# Substitutions in a nanobody directed at a Pseudomonas adhesin-like protein

The target was a surface-adhesin protein E-like domain-containing protein from Pseudomonas, or possibly one domain of it.

Target sequence: MTATRTPIIVCAAALPVTAMGADTPKSAQDFQDSDTWHEVFKGANDQTVSTKGAVRTDAGRYEVWFKIESPLPHICHGNAFARSPADSVICESEKRSKAESSVSYYEINCARGTSRITQSIDYNFEGEVITQSDNESAKWTRPFPDSIGEGLNRLFCKQGN

Starting nanobody (VHH): QVQLVESGGGLVQAGGSLRLSCAASGSISDFFLIGWYRQAPGKQREVVATSTDDGKTYYADSVKGRFTISRDNDKNTVDLQMNNLKPEDTADYYCRAFKINRRPRILSYWGQGTQVTVSS

Co-folded model of the target and the binder:
């Protein structure tokens, strides 16, 4: 029996930011029309946050894809099997149950200081999709302090609308 | 709508090689995630290898070092090179792709599958 994957729904925008990314854009033109991912933040535990395809939909309104990438689980570092067969089993379980990448569509309302996620997809360290959501009616909320969401709102809403 | 068509399956001796191709009706550059899955008789479908739009590739541990996924922009295919095949690789192989449509939604598509049989 293969290990059963239990989907874990995590609000990616609530995750903490620990540093600005090396290539953080400073203008609206740096965000618009990008077909590639641009790293904008560093997260805890060597996570990175990148954005793609940002668009201004109205004055003070922005939409963007953001991606959180996570490093391999700590139990998987080195040669887990040589260390212990049990460590190898745990590593393989975590590679399937945890997201290597979480991709979300983020909508921003600068006038209200609110944002929401309407599309998300997570895939694990074997490239298997483990969670997907589509909620056009997602609730608008204010981002938590020091979160990815606050960082994204500040990044776009300081562009002069 | 996107159509995915697999080819390249067949019967092969253990230790042999096969190359599977997934042809897409739209540009493969539009897929942020595309990959190969397999289902052996009586088993659950499992991921084999995937490729992302930022150039990363992922492999199930059971195929690492033996299988290689690649995007071929000239042929507009996503290919799976399978080397050192084993009887346990016997399965139906399916292509699956994920795409963003114009109303930002994430859509997924499956191919119809191609059979791989590895004899001992």
């Amino acid at each position: 029996m293969t290990a059963t994957r239990t989907p874990i729904i995590v609000c990616a925008a609530a995750l903490p930011v620990t540093a600005m990314g090396a290539d953080t854009p400073k203008s609206a033109q740096d965000f618009q029309d990008s077909d590639t991912w641009h790293e904008v933040f560093k997260g805890a535990n060597d996570q990175t946050v990148s954005t793609k395809g940002a668009v201004r939909t109205d004055a003070g309104r922005y939409e963007v894809w953001f991606k959180i990438e996570s490093p391999l689980p700590h139990i998987c570092h080195g040669n887990a099997f040589a260390r212990s067969p049990a460590d190898s089993v745990i590593c393989e379980s975590e590679k399937r149950s945890k997201a290597e990448s979480s991709v979300s569509y983020y909508e921003i309302n600068c006038a209200r200081g609110t944002s929401r996620i309407t599309q998300s997809i997570d895939y694990n360290f074997e490239g298997e999709v483990i969670t997907q959501s589509d909620n056009e009616s997602a609730k608008w909320t204010r981002p938590f302090p020091d979160s990815i969401g606050e960082g994204l709102n500040r990044l776009f809403c300081k562009q002069g609308n | 709508q996107v159509q995915l068509v697999e080819s390249g399956g067949g019967l092969v001796q253990a230790g042999g090689s096969l190359r599977l191709s997934c042809a897409a009706s739209g540009s493969i550059s539009d897929f942020f995630l595309i990959g190969w899955y397999r289902q052996a008789p009586g088993k659950q479908r499992e991921v084999v290898a995937t490729s992302t739009d930022d150039g990363k590739t992922y492999y199930a541990d059971s195929v690492k070092g033996r299988f290689t996924i690649s995007r071929d922009n000239d042929k507009n295919t996503v290919d799976l090179q399978m080397n050192n095949l084993k009887p346990e690789d016997t399965a139906d192989y399916y292509c699956r792709a994920f795409k963003i449509n114009r109303r930002p939604r994430i859509l997924s598509y499956w191919g119809q599958g191609t059979q791989v049989t590895v004899s001992s």

The target site comprised strands bearing Trp65, Ile121 and Tyr123 among polar and charged residues, and loops including Trp37 and Phe125 to Val129. Numbering runs sequentially along each chain, without an antibody scheme. All structures and binding outcomes were computed, and none was tested experimentally. Each mutant was made from the best binder so far, termed the template.

## p.Tyr58Glu + p.Phe98Asn

Binder Tyr58 (CDR2) hydrogen-bonded to target Glu100 and lay against Tyr123, Glu126 and Gly127; Phe98 (CDR3) covered target Ile121 and Val129. Predicted affinity fell sharply relative to the template. No reliable pose emerged, perhaps because two aromatic packing surfaces were lost together.

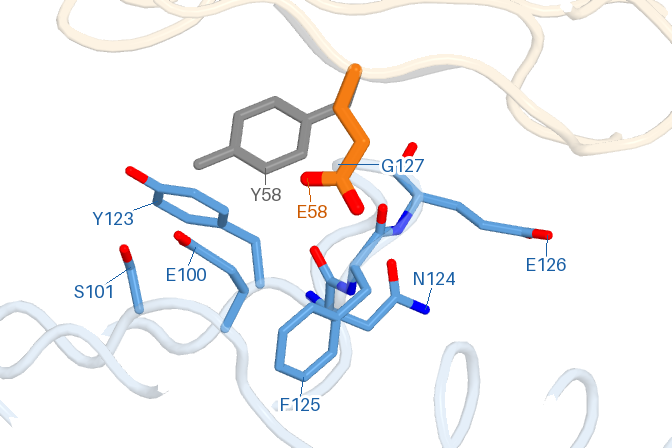
p.Tyr58Glu overlaid on the template pose (old side chain gray, new orange), with target Glu100, Tyr123 and Glu126 in blue. Dashes in these pictures mark polar contacts in a single prediction; a bond that most other predictions lack is treated as absent in the text.

## p.Asp54Ala + p.Tyr58Leu + p.Ile106Pro

Besides Tyr58, this mutant replaced Asp54 (CDR2), which paired with target Lys67, and Ile106 (CDR3), which contacted target Trp65 and Ile121 and made backbone hydrogen bonds to Gln119 and Gln132. Modelled engagement was greatly reduced. The complex could not be placed confidently; proline, lacking an amide hydrogen, may have disrupted the backbone bonding.

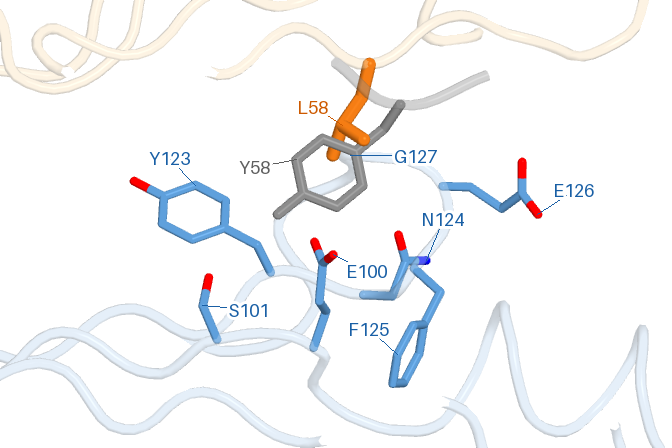
p.Tyr58Leu beside target Glu100, Tyr123 and Glu126.

## p.Phe98Leu + p.Lys99Leu + p.Ile100Pro

In CDR3, Phe98 met target Ile121 and Val129, Lys99 had no stable partner, and Ile100 met target Trp65. The substitutions seemed to hurt predicted binding badly. No dependable pose remained, possibly through proline distorting the loop or through loss of the ring.

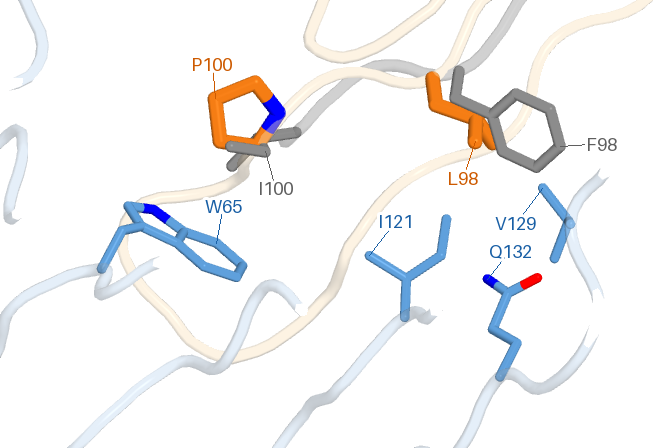
p.Phe98Leu + p.Ile100Pro near target Trp65, Ile121 and Val129.

## p.Phe98Tyr + p.Ile106Phe

Binder Phe98 and Ile106 both rested on target Ile121. Predicted affinity roughly matched that of the template, which was retained. Tyr98 preserved the original packing, while Phe106 reached target Ser120 but lost the backbone bond to Gln132. Gains and losses may have cancelled.

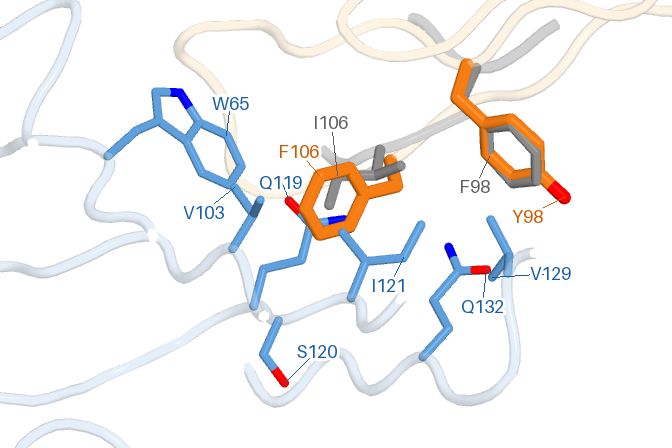
p.Phe98Tyr + p.Ile106Phe near target Trp65, Gln119, Ile121 and Val129.

## p.Asp30Asn + p.Thr52Asp

Asp30 (CDR1) made no lasting contact, whereas Thr52 (CDR2) lay against target Tyr123. Computed engagement improved, and this mutant became the template. Asp52 added a hydrogen bond to Tyr123, binder Thr50 bonded to the target Gly127 backbone, and binder Asp54 met target Trp37. A carboxylate suits a tyrosine hydroxyl, making Asp52 the likelier cause, although it was not isolated.

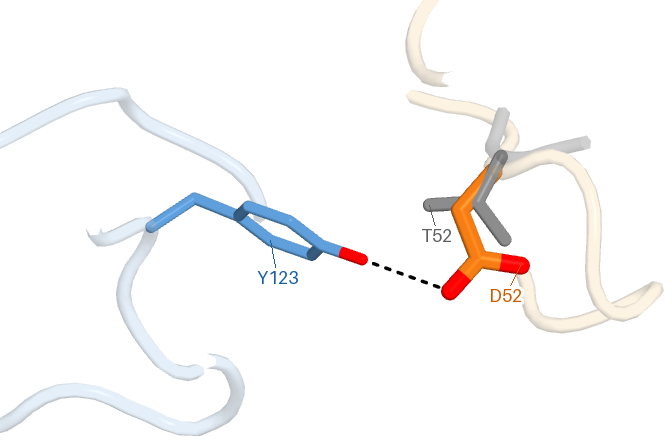
p.Thr52Asp beside target Tyr123.

## p.Leu33Phe + p.Tyr58Lys + p.Ile106Ala

Leu33 (CDR1) and Tyr58 shared target Tyr123, while Ile106 contacted target Trp65 and Ile121. The combination appeared very damaging to predicted binding. Without a trustworthy pose, crowding at position 33 and lost packing at 58 and 106 remained conjectures.

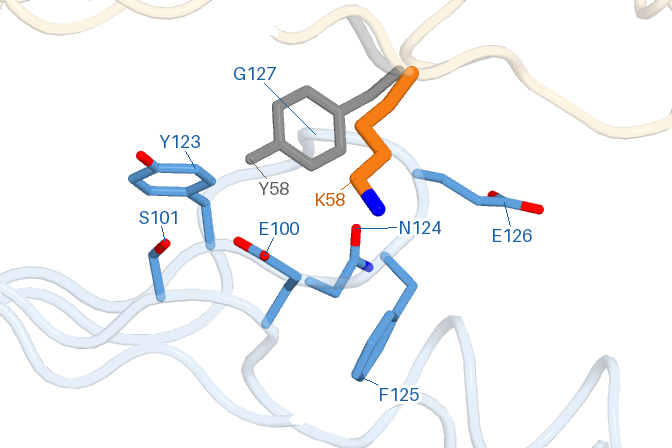
p.Tyr58Lys overlaid on the template pose near target Glu100, Tyr123 and Glu126.

## p.Phe32Asp + p.Leu33Phe

Both CDR1 residues touched target Tyr123, and Phe32 also reached Ile121. Expected affinity dropped far below the template's. No convincing complex formed, plausibly because a charge faced nonpolar surface or the larger residue 33 fitted poorly.

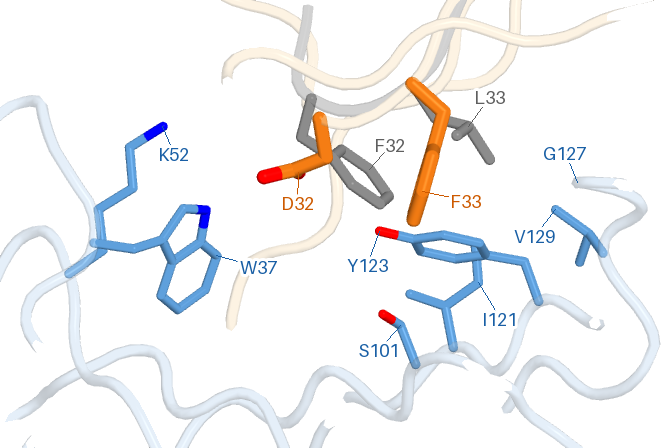
p.Phe32Asp + p.Leu33Phe overlaid on the template pose near target Ile121 and Tyr123.

## p.Asp53Glu + p.Phe98Asp

Asp53 (CDR2) hydrogen-bonded to target Trp37 and formed a salt bridge with Lys52; Phe98 spanned target Ile121 and Val129. Modelled engagement was much reduced. Glu53 kept both partners, but Asp98 lost Val129, suggesting that charge on this hydrophobic patch was the larger cost.

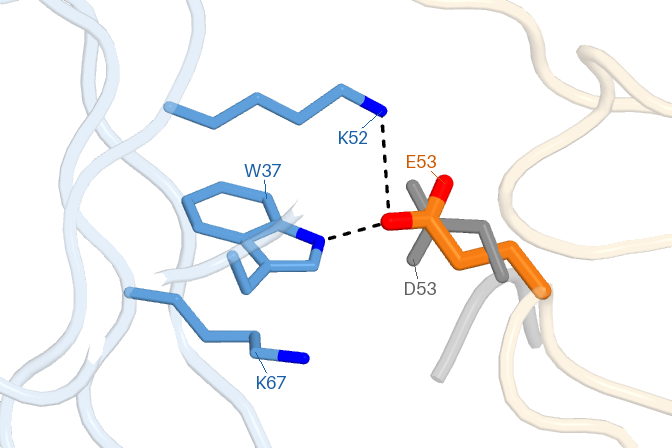
p.Asp53Glu among target Trp37, Lys52 and Lys67.

## p.Arg105Tyr + p.Ile106Phe

In this template, Arg105 (CDR3) only grazed target Gln119, to which the Ile106 backbone was bonded. The pair seemed to hurt predicted binding severely. Both new rings lay against Gln119 and the backbone bond survived, so the contacts did not explain the decline.

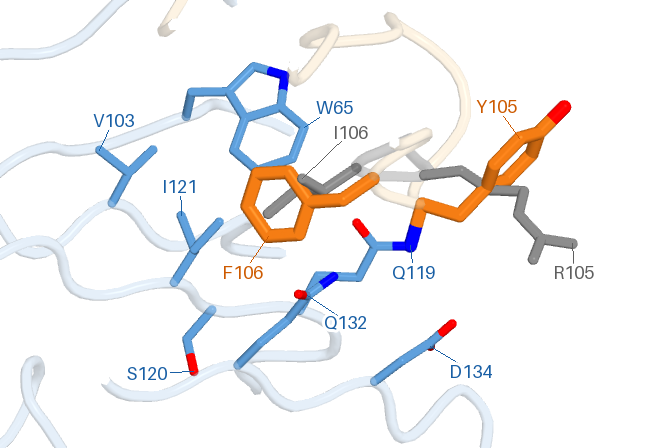
p.Arg105Tyr + p.Ile106Phe near target Trp65, Gln119 and Asp134.

## p.Asp52Thr + p.Lys56Ala + p.Tyr59Leu

In CDR2, Asp52 bonded to target Tyr123, Lys56 bridged target Glu69 and Glu100, and Tyr59 brushed target Glu126. Computed affinity decreased steeply. The hydrogen bond and both salt bridges disappeared. The reversion probably undid the earlier gain, while alanine left the acidic pair without its countercharge.

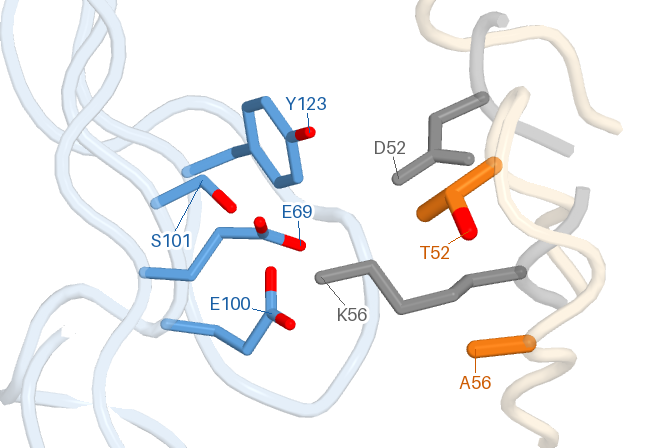
p.Asp52Thr + p.Lys56Ala near target Glu69, Glu100 and Tyr123.

## p.Phe32Leu + p.Arg102Lys

Phe32 rested on target Ile121 and Tyr123; Arg102 (CDR3) had no regular partner. Predicted engagement was comparable, and the template was kept. Leu32 held both contacts and added target Val103, suggesting that a ring was unnecessary. Lys102 paired with target Asp33 without evident net benefit.

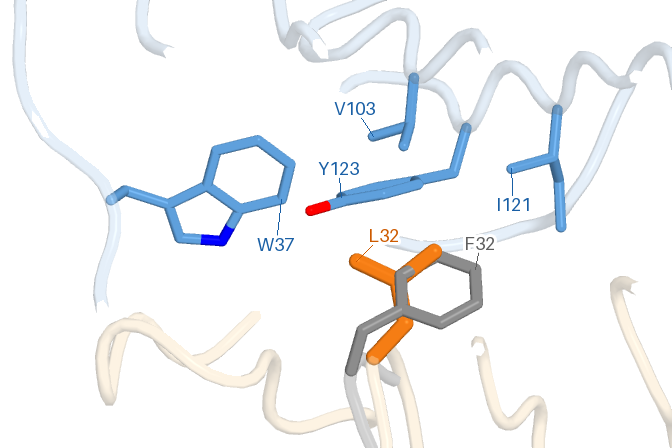
p.Phe32Leu beside target Val103, Ile121 and Tyr123.

## p.Leu33Val + p.Ile106Phe

Leu33 touched target Tyr123, and Ile106 engaged target Trp65, Ile121 and Gln119. These substitutions appeared to weaken modelled binding greatly. Val33 retained Tyr123, but Phe106 lost Trp65 and the backbone bond to Gln119, and binder Pro104 left target Tyr105. CDR3 may have shifted; since Phe106 had once been tolerated, its effect probably depended on context.

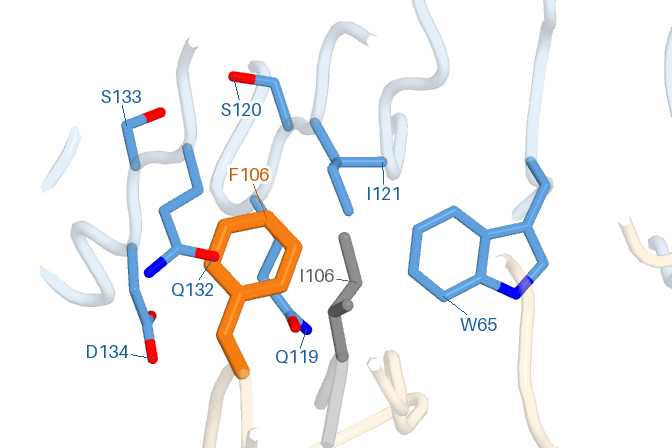
p.Ile106Phe near target Trp65, Gln119, Ile121 and Gln132.

## p.Asp53Asn + p.Arg102Lys

Asp53 held target Trp37 and Lys52, while Arg102 was unengaged. Predicted affinity fell far below the template's. Asn53 scarcely reached either partner. Because Lys102 had been tolerated alongside Leu32, the lost negative charge was the likelier cause.

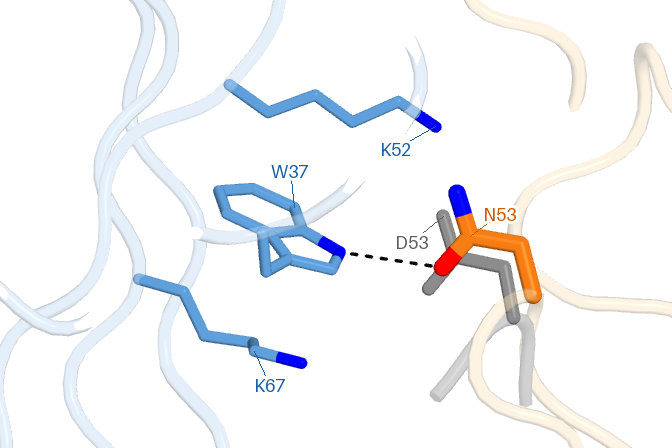
p.Asp53Asn among target Trp37, Lys52 and Lys67.

## p.Phe98Tyr + p.Lys99Leu

Phe98 covered target Ile121 and Val129, and Lys99 lacked a consistent contact. Modelled engagement improved, and both substitutions were carried forward. Tyr98 kept the same partners and Leu99 gained none. Elsewhere, binder Leu33 reached target Gly127, Thr50 moved its hydrogen bond to the target Glu126 backbone, and Tyr58 released target Glu100. These shifts did not clearly explain the gain.

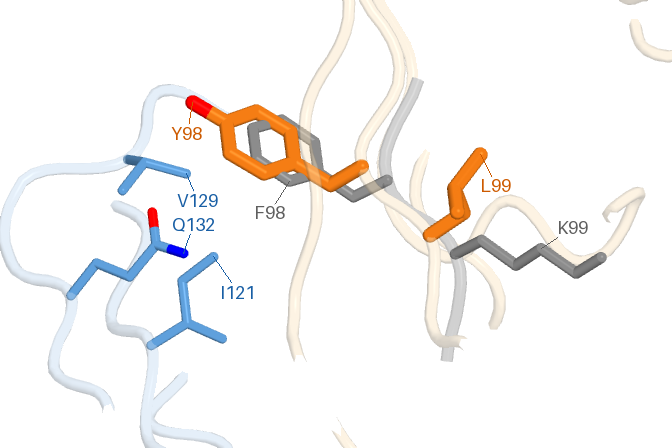
p.Phe98Tyr + p.Lys99Leu near target Ile121, Val129 and Gln132.

## p.Phe31Met + p.Phe32Met + p.Ile34Ala

Of these CDR1 residues, only Phe32 steadily touched the target, at Ile121. The set seemed to help predicted binding and was adopted. Met32 retained Ile121, framework Tyr37 gained a hydrogen bond to target Glu128, and binder Arg105 settled against target Glu136. Less bulk may have eased the fit, but no single substitution could be credited.

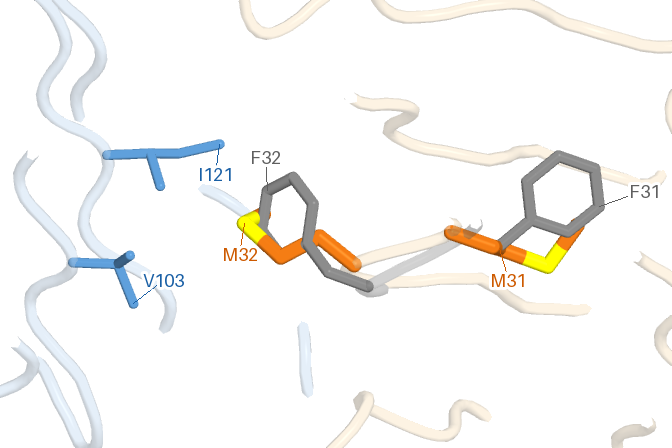
p.Phe31Met + p.Phe32Met near target Val103 and Ile121.

## The resulting design and the target's preferences

The best design, predicted to bind far better than the start, carried p.Asp30Asn + p.Phe31Met + p.Phe32Met + p.Ile34Ala + p.Thr52Asp + p.Phe98Tyr + p.Lys99Leu.

Final sequence: QVQLVESGGGLVQAGGSLRLSCAASGSISNMMLAGWYRQAPGKQREVVATSDDDGKTYYADSVKGRFTISRDNDKNTVDLQMNNLKPEDTADYYCRAYLINRRPRILSYWGQGTQVTVSS

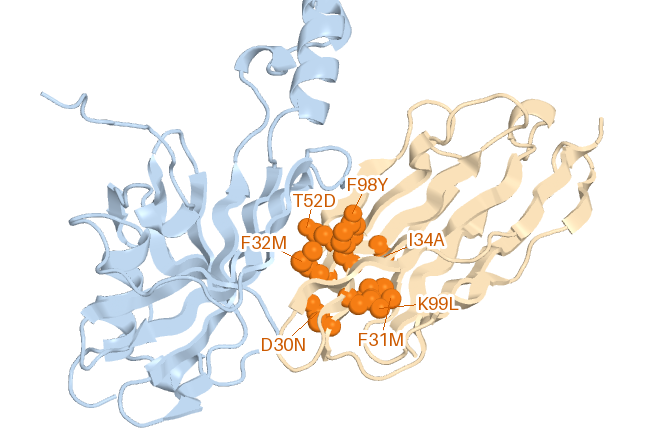
The final complex, with the target pale blue, the binder pale orange and side chains differing from the start as orange spheres.

Although substitutions were never tried singly, the predictions favored a polar CDR2: Asp52 for target Tyr123, an acid at 53 for target Trp37 and Lys52, Asp54 for target Lys67, and Lys56 for target Glu69 and Glu100. Tyr58 was best retained against the target's Glu126 loop.

Around target Trp65, Ile121, Tyr123 and Val129, they favored nonpolar packing by the binder: methionine, leucine or phenylalanine at 32, leucine at 33, an aromatic ring at 98, and isoleucines at 100 and 106, the latter with its backbone bonded to target Gln119. They disfavored combinations that put acids at 32 or 98, neutralized 53 or 56, or introduced proline into CDR3, and phenylalanine at 106 was at best tolerated.